The target is a DUF4298 domain-containing protein from Burkholderiaceae.

Target sequence: MRAVDILERAKTAARDHLEYARFVRESEMLHDNDAQDEQQKSAYDACWFELEIVNALALSEWESAGNPSDWAAAWNERYREDAEELIANLCEILRQKKQ

Starting binder sequence: SLLRALKRLSPEEQERIAREKYDELTPEEQALFEEFLEALAIAQATGDPDDRARARAIMRRMFRINGELFAVLVKATVVPPQ

The two are predicted to dock like this:
Amino acid sequence: MRAVDILERAKTAARDHLEYARFVRESEMLHDNDAQDEQQKSAYDACWFELEIVNALALSEWESAGNPSDWAAAWNERYREDAEELIANLCEILRQKKQ
Amino acid sequence: SLLRALKRLSPEEQERIAREKYDELTPEEQALFEEFLEALAIAQATGDPDDRARARAIMRRMFRINGELFAVLVKATVVPPQ
């Protein structure tokens, strides 16, 4: 996925658990042309893994609850704030440019 | 928030928490965590999407069994303190 697409989708990625899961899946592989250097790629991958920890927790809880169609209260109470912080950190890494 | 608090701890504190949480697992849960670490090491070495998906599937299995304990353990073991 290209960095510009990640930055655009990040704006709405935490709105619910399914949009977040989609964002995490699609942002796993940063396009080779968008990685500035090995240090930025390493920071991106470490941050992405934290997004995936939250994703796996949320999906496991959602599945254990029987895949309810209305899960907004649980998502907003338990996961959204952490997801938003991690998405912002991921985007900050992408906005850093090697001069 | 517990996951967020871990970032602020020293490497020594994170290692202590990881050891404590590992010891709280049952032997079956410990074996599952070791399976995860092996799958993750393979995925990191290969960069192969299928290897990454396998490691992720094991992590989801762990989280279904004991999500809060495993999440703390995974973060404290895998994500370096910075």
């Amino acid at each position: 996925m290209r960095a510009v697409d990640i930055l655009e989708r990040a704006k709405t990625a935490a709105r619910d658990h399914l949009e977040y899961a989609r964002f995490v899946r699609e942002s796993e592989m940063l396009h080779d042309n968008d990685a500035q250097d090995e240090q930025q790629k390493s920071a991106y991958d470490a941050c992405w893994f934290e997004l995936e920890i939250v994703n796996a927790l949320a999906l496991s809880e959602w599945e254990s609850a029987g895949n309810p169609s209305d899960w907004a209260a649980a998502w907003n109470e338990r996961y959204r704030e952490d997801a938003e912080e991690l998405i912002a950190n991921l985007c900050e890494i992408l906005r850093q440019k090697k001069q | 928030s517990l996951l967020r608090a871990l970032k602020r701890l020293s490497p020594e504190e994170q290692e202590r928490i990881a050891r404590e949480k590992y010891d709280e697992l049952t032997p079956e849960e410990q074996a599952l965590f070791e399976e995860f670490l092996e799958a993750l090491a393979i995925a990191q070495a290969t960069g192969d999407p299928d290897d990454r998906a396998r490691a992720r599937a094991i992590m989801r299995r762990m989280f279904r069994i004991n999500g809060e304990l495993f999440a703390v353990l995974v973060k404290a073991t895998v994500v370096p303190p910075q």

Every structure and binding effect described here was predicted by computation, not measured.

Design 1 combined L3I, R52F and R60H and was predicted to bind more weakly than the starting binder, which remained the baseline. The binder's Leu3, in helix 1, had rested on target Ile53. In helix 4, Arg52 had formed a salt bridge with target Glu28, and Arg60 had lain against target Ala56 and Leu59. The variant could not be placed reliably, so its new contacts and the responsible substitution were unknown.

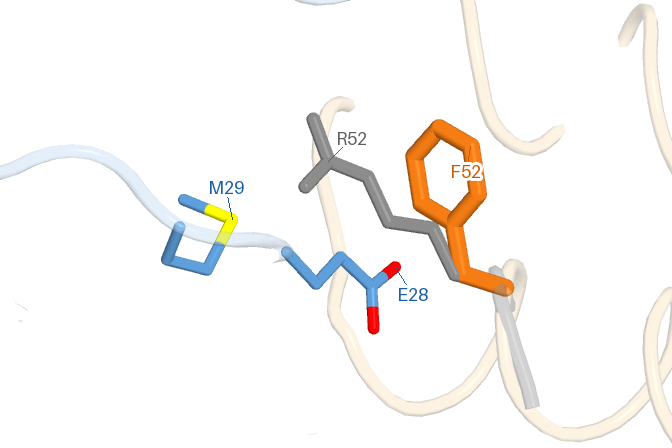
R52F near target Glu28 and Met29, overlaid on the earlier pose, with the old side chain gray, the new one orange and target residues blue. Only one of the repeated predictions is pictured each time, with dashes for its possible hydrogen bonds; the text goes by what most predictions agree on, which may be fewer bonds.

Design 2, with R52V, G67Y and A71S, was also predicted to bind more weakly. Valine could not keep the salt bridge to target Glu28. In binder helix 5, Gly67 had grazed target Leu57 and Ala71 had packed against it, so added bulk or polarity there may have contributed too. No dependable pose emerged to separate these possibilities.

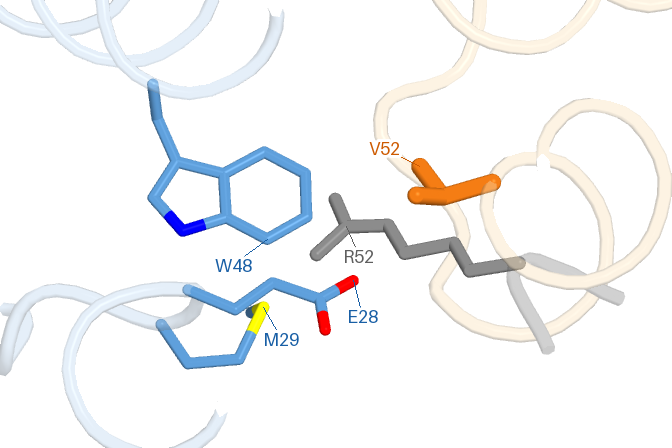
R52V with target Glu28, Met29 and Trp48.

In design 3, L3K alone was predicted to weaken binding. Leucine had given target Ile53 a hydrophobic partner. The lysine's placement was uncertain, but a charged group probably suited that nonpolar surface poorly.

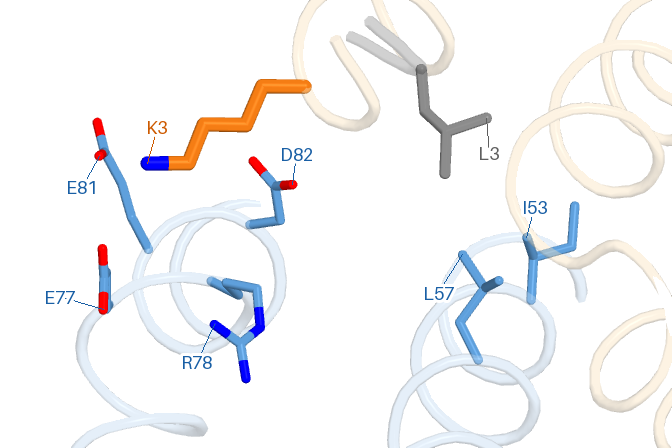
L3K overlaid on the earlier pose, with target Ile53, Leu57, Glu77, Arg78, Glu81 and Asp82.

Design 4 carried only R52E and was predicted to bind more weakly. The arginine had paired with target Glu28 and leaned on Met29 beside it. Reversing the charge plausibly turned attraction into repulsion, though the modelled complex was too uncertain to show this.

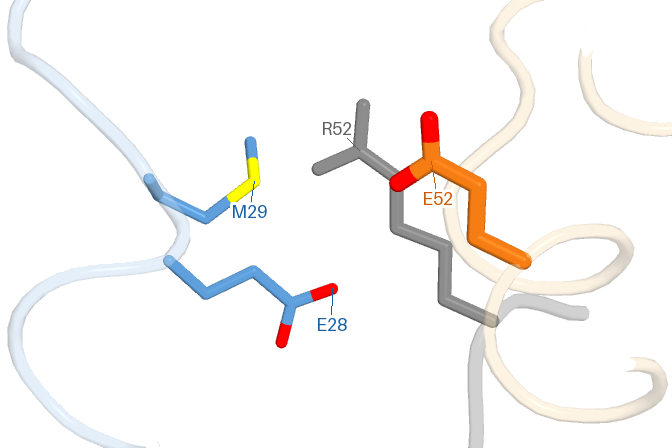
R52E with target Glu28 and Met29.

F36M, R60M and V74F, together in design 5, were predicted to weaken binding greatly. The binder's Phe36, in helix 3, had only brushed target Phe49, while Val74, in helix 5, had sat against target Phe49 and Ile53. A ring at position 74 may have crowded that patch, and R60M removed a positive charge facing an acidic target. Without a reliable pose, both explanations stayed tentative.

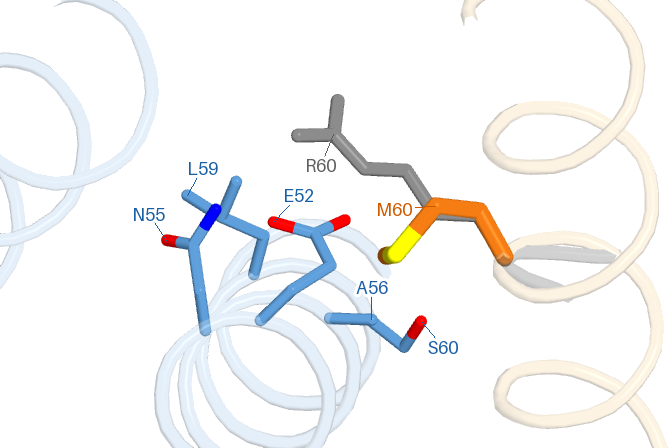
R60M overlaid on the earlier pose, with target Glu52, Asn55, Ala56, Leu59 and Ser60.

Design 6 paired R56N with V74K and was predicted to bind much more weakly. Arg56, in binder helix 4, had bridged to target Glu28 and packed along Glu52, a job for which asparagine lacks both reach and charge. Lysine meanwhile put a charge where valine had met target Phe49 and Ile53. Either could have mattered, and no clear binding arrangement emerged.

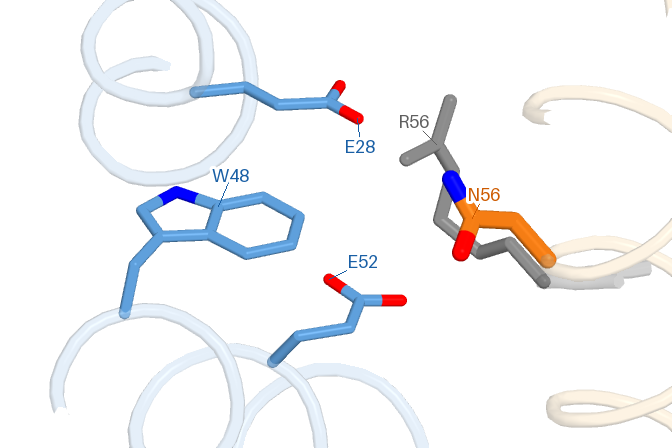
R56N overlaid on the earlier pose, with target Glu28, Trp48 and Glu52.

The single substitution F63T, in design 7, was predicted to weaken binding sharply. From binder helix 4, Phe63 had covered target Ile53, Ala56 and Leu57. Threonine's contacts could not be assigned, but a small polar side chain would probably leave much of that hydrophobic surface bare.

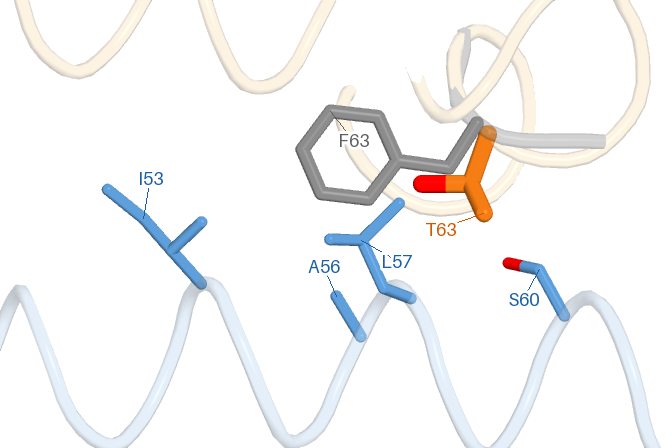
F63T overlaid on the earlier pose, with target Ile53, Ala56, Leu57 and Ser60.

With R52I alone, design 8 was predicted to bind much more weakly. Isoleucine could not form the salt bridge to target Glu28, and its branching near the backbone is less favorable in a helix. Since it fared worse than glutamate had, charge was probably only part of the explanation, and there was no trustworthy pose to supply the rest.

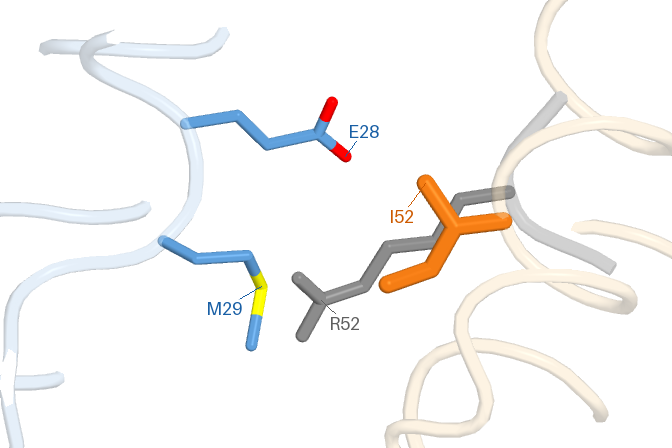
R52I with target Glu28 and Met29.

Design 9 brought together R4Y, R56K and F63L, which were predicted to weaken binding. Arg4, in binder helix 1, had formed salt bridges with target Glu81, Asp82 and Glu85, which tyrosine could not do. The other substitutions kept the charge at 56 and the hydrophobicity at 63, with smaller side chains. The complex was poorly defined, and their separate effects were unknown.

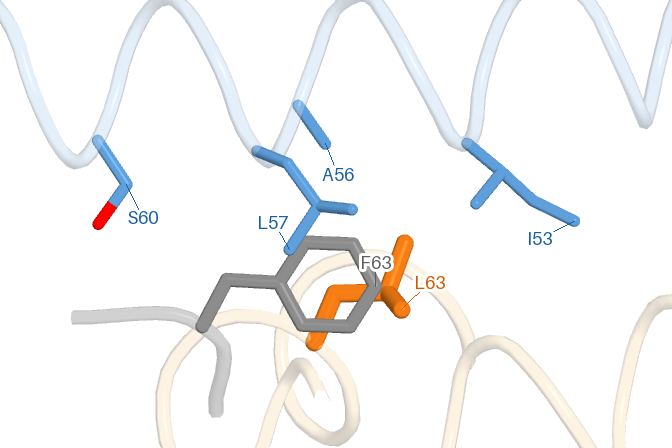
F63L with target Ile53, Ala56, Leu57 and Ser60.

Design 10, carrying M59W and V78Y, was predicted to bind far more weakly. The binder's Met59, in helix 4, and Val78, in helix 5, had both packed against target Phe49, with Met59 also reaching target Glu52. Two large aromatic groups may have overfilled that space, although no convincing pose was available to check.

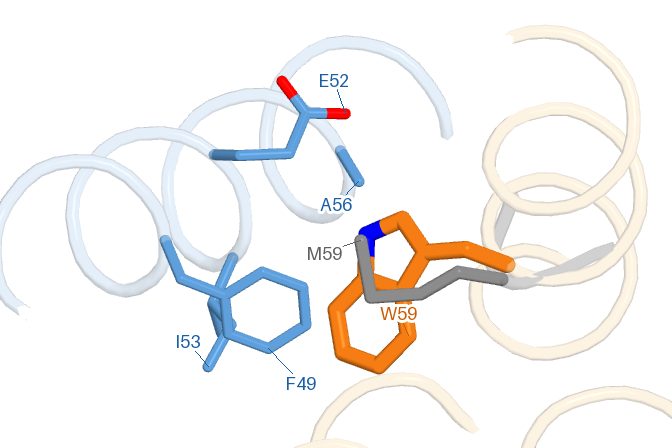
M59W overlaid on the earlier pose, with target Phe49, Glu52, Ile53 and Ala56.

In design 11, R4V, R52K and F63I were predicted to weaken binding greatly. Valine gave up the charge facing target Glu81, Asp82 and Glu85, lysine offered target Glu28 a shorter partner, and isoleucine replaced the ring over target Ile53, Ala56 and Leu57. With the new contacts unresolved, no one substitution could be blamed.

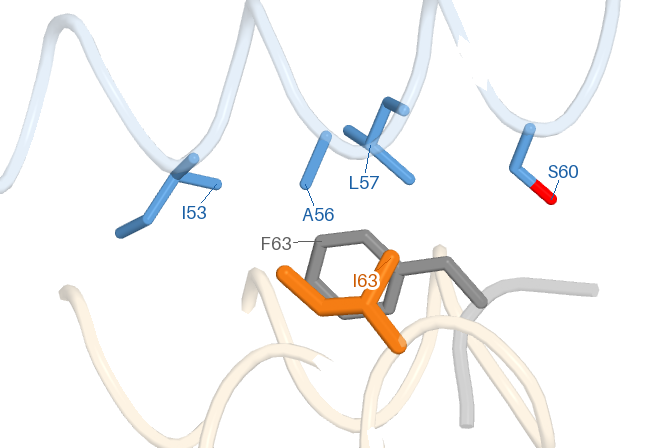
F63I with target Ile53, Ala56, Leu57 and Ser60.

Design 12 contained R4E, R60V and V74L and was predicted to bind much more weakly. Glutamate at binder position 4 would be expected to repel the acidic cluster that arginine had engaged. The other two substitutions altered side chains that had packed against target Ala56, Leu59, Phe49 and Ile53, so they may have shared the cost. The binder's placement was again uncertain.

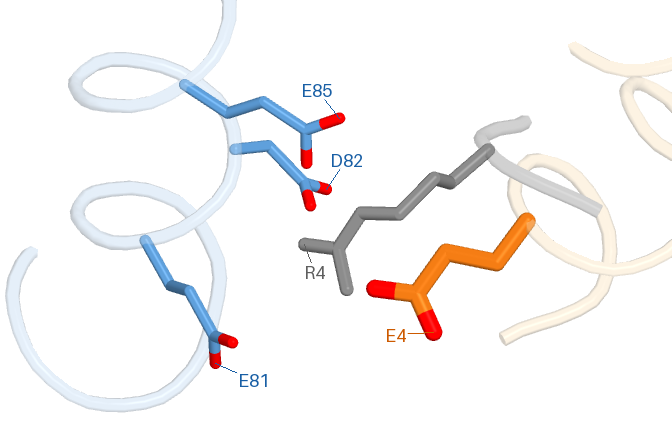
R4E overlaid on the earlier pose, with target Glu81, Asp82 and Glu85.

L40H, the only substitution in design 13, was predicted to strengthen binding. Leu40, in binder helix 3, had hardly reached target Phe49, whereas histidine packed against it. Contact between the two rings may explain the gain, which came despite the loss of the binder's Lys7 salt bridge to target Glu50 and its Arg64 contact with target Ser60. This design became the baseline.

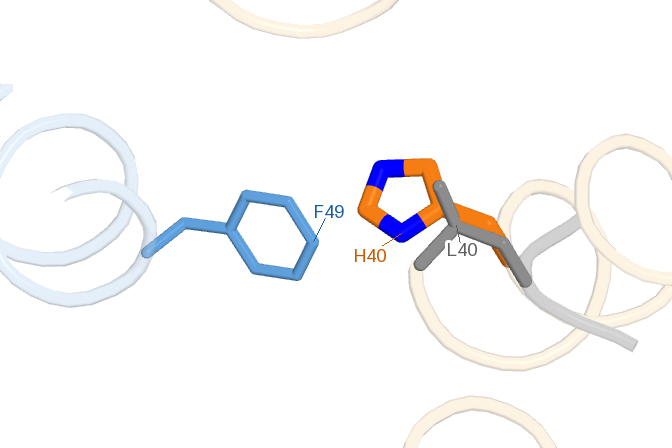
L40H with target Phe49.

Design 14 added R4M and F36Y and was predicted to bind more tightly than that baseline. Methionine exchanged arginine's salt bridges for packing against target Asp82, Glu85 and Leu86, while Tyr36 only skimmed target Phe49, as phenylalanine had. Elsewhere, the binder's Leu3, Lys7 and Arg64 regained contacts with target Ile53, Glu50 and Ser60, respectively. Neither substitution could be credited alone, but the salt bridges at position 4 appeared dispensable here. Both passed into the new baseline.

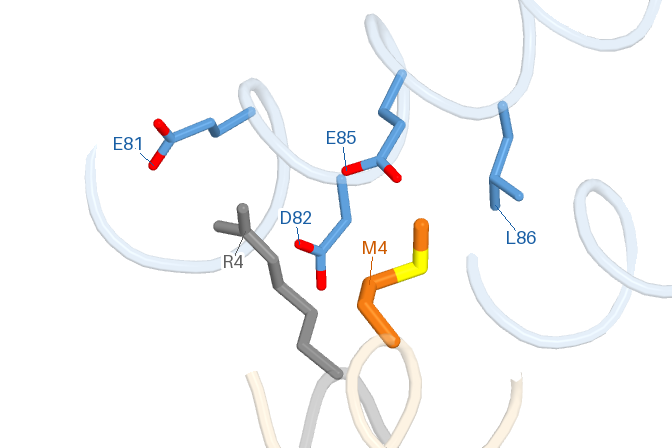
R4M with target Glu81, Asp82, Glu85 and Leu86.

Design 15 applied M4R, Y36F and K75I and was predicted to bind more tightly still, becoming the baseline. The restored Arg4 bridged to target Glu81 and Glu85, and Phe36 now packed against target Phe49. In binder helix 5, Ile75 gave up lysine's contacts with target Glu50, including a salt bridge, but stayed against target Ile53. The binder's Leu3 shifted from target Ile53 to Leu86, and its Arg52 gained a salt bridge to target Asp45 while nearing the like-charged Lys41.

Because two substitutions were reversions, only K75I separated this design from design 13, which it also surpassed. A fully hydrophobic neighbor probably suited target Ile53 better than lysine did, particularly as binder Lys7 could still pair with Glu50.

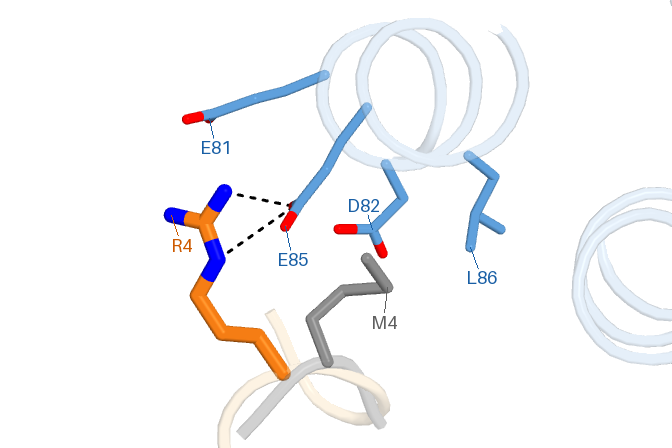
M4R with target Glu81, Asp82, Glu85 and Leu86.

In design 16, V79P was predicted to weaken binding and was not kept. Val79, in the loop after binder helix 5, had rested on target Glu50, while proline made no lasting contact. The binder's Phe36 and Arg56 also lost their packing against target Phe49 and Trp48, respectively, although other contacts formed. Proline's constrained backbone may have shifted how the binder sat.

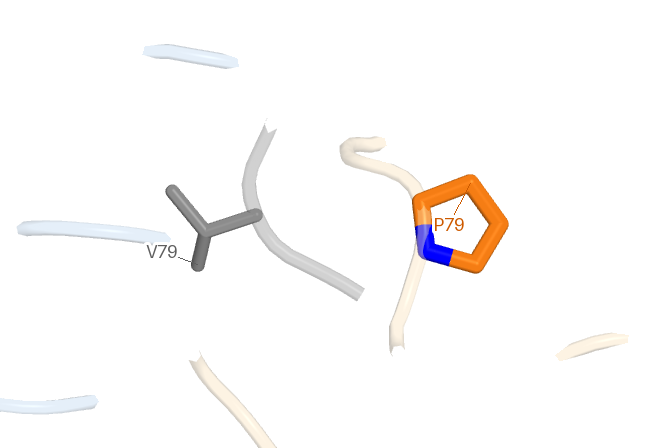
V79P, with the old binder overlaid on the new pose and no target residue close enough to draw.

Design 17 combined S1Y with M59R and was predicted to bind far more weakly, leaving the baseline unchanged. The binder's N-terminal Ser1 had hydrogen-bonded to target Asp82, and Met59 had nestled among target Phe49, Glu52 and Ile53. The variant adopted a different pose, with Tyr1 at target Arg25 and Glu28, and Arg59 bridging to target Glu50 and Asp82. A charge may have been hard to accommodate in methionine's old site, though the tyrosine could also have contributed.

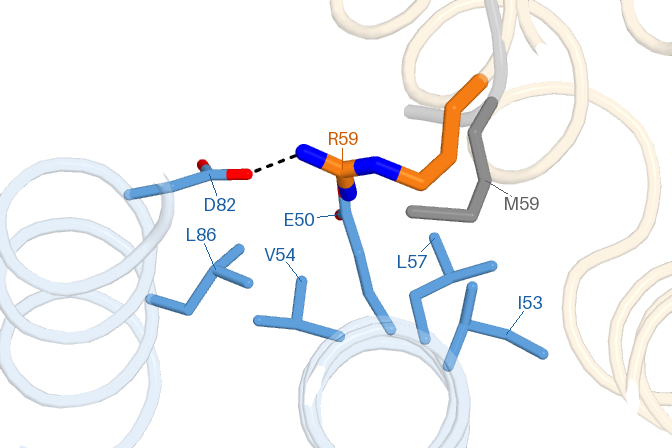
M59R, with the old binder overlaid on the new pose, near target Glu50, Ile53, Val54, Leu57, Asp82 and Leu86.

E34D, in design 18, left predicted binding essentially unchanged and was not carried forward. Neither acid at this position in binder helix 3 kept a steady contact with the target. The binder's Lys7 lost its packing against target Glu50 at no evident cost.

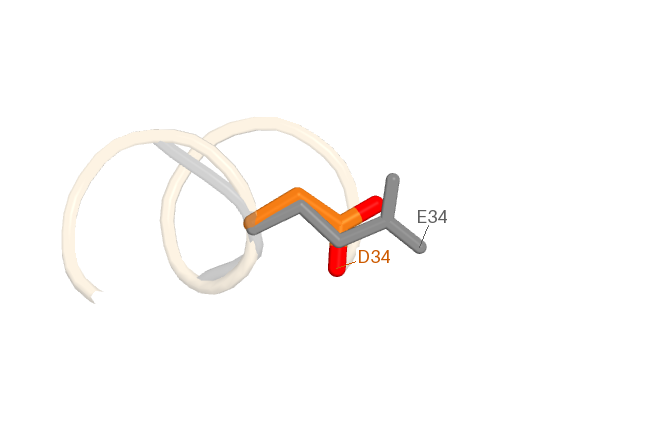
E34D, with no target residue close enough to draw.

Design 19, with H40L and R64N, was predicted to bind about as tightly as the baseline, which was retained. Leucine now packed against target Phe49 as histidine had. In binder helix 4, Asn64 hydrogen-bonded to target Ser60, which arginine had only grazed, and Arg60 gained packing against target Ala56 and Leu59. The substitutions may have offset each other, or histidine may have mattered less in this background.

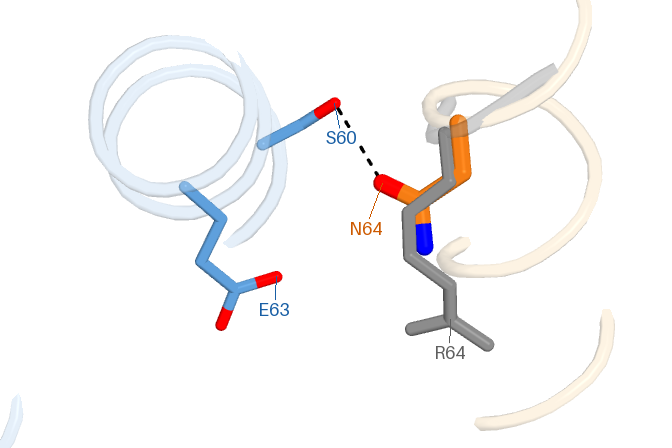
R64N with target Ser60 and Glu63.

The best overall was design 15, which differed from the start by L40H and K75I. It had a confidently modelled interface and was predicted to bind much more tightly than the starting binder.

Its sequence: SLLRALKRLSPEEQERIAREKYDELTPEEQALFEEFLEAHAIAQATGDPDDRARARAIMRRMFRINGELFAVLVIATVVPPQ

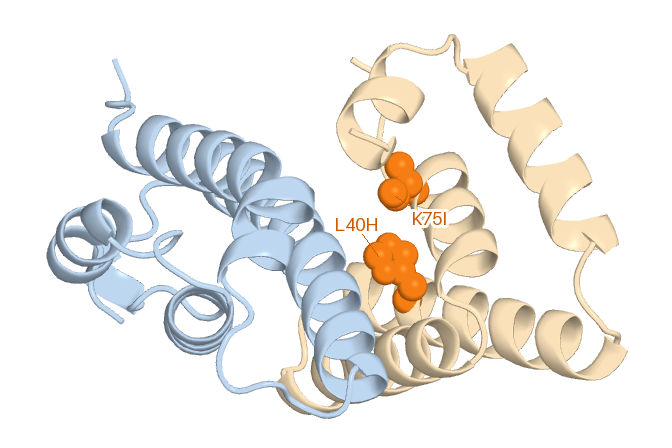
The whole final complex, with the target pale blue, the binder pale orange and the side chains that differ from the start as orange spheres.

The predictions favored a binder that covered the target's Phe49, Ile53, Ala56 and Leu57 with well-fitted, mostly nonpolar side chains. The clearest support was for a large hydrophobic residue at binder position 63, as phenylalanine provided, and for isoleucine over lysine at 75. The binder's Phe36, Met59, Ala71 and Val74 completed that surface along with His40, whose advantage over leucine may depend on its background. Leucine at 3 and valine at 79 supplied further packing.

Around that patch, the predictions favored positive binder residues facing the target's acids, especially Arg52 at target Glu28. The best design also paired Arg56 with target Glu28, Arg60 with target Glu52 and Lys7 with target Glu50, while improved designs carried either arginine or methionine at position 4. Single substitutions argued against lysine at 3, glutamate or isoleucine at 52, threonine at 63 and proline at 79. Combined substitutions argued, less conclusively, against an acid at 4, positive charges at 59 or 74, and bulky aromatics at 59, 74 or 78.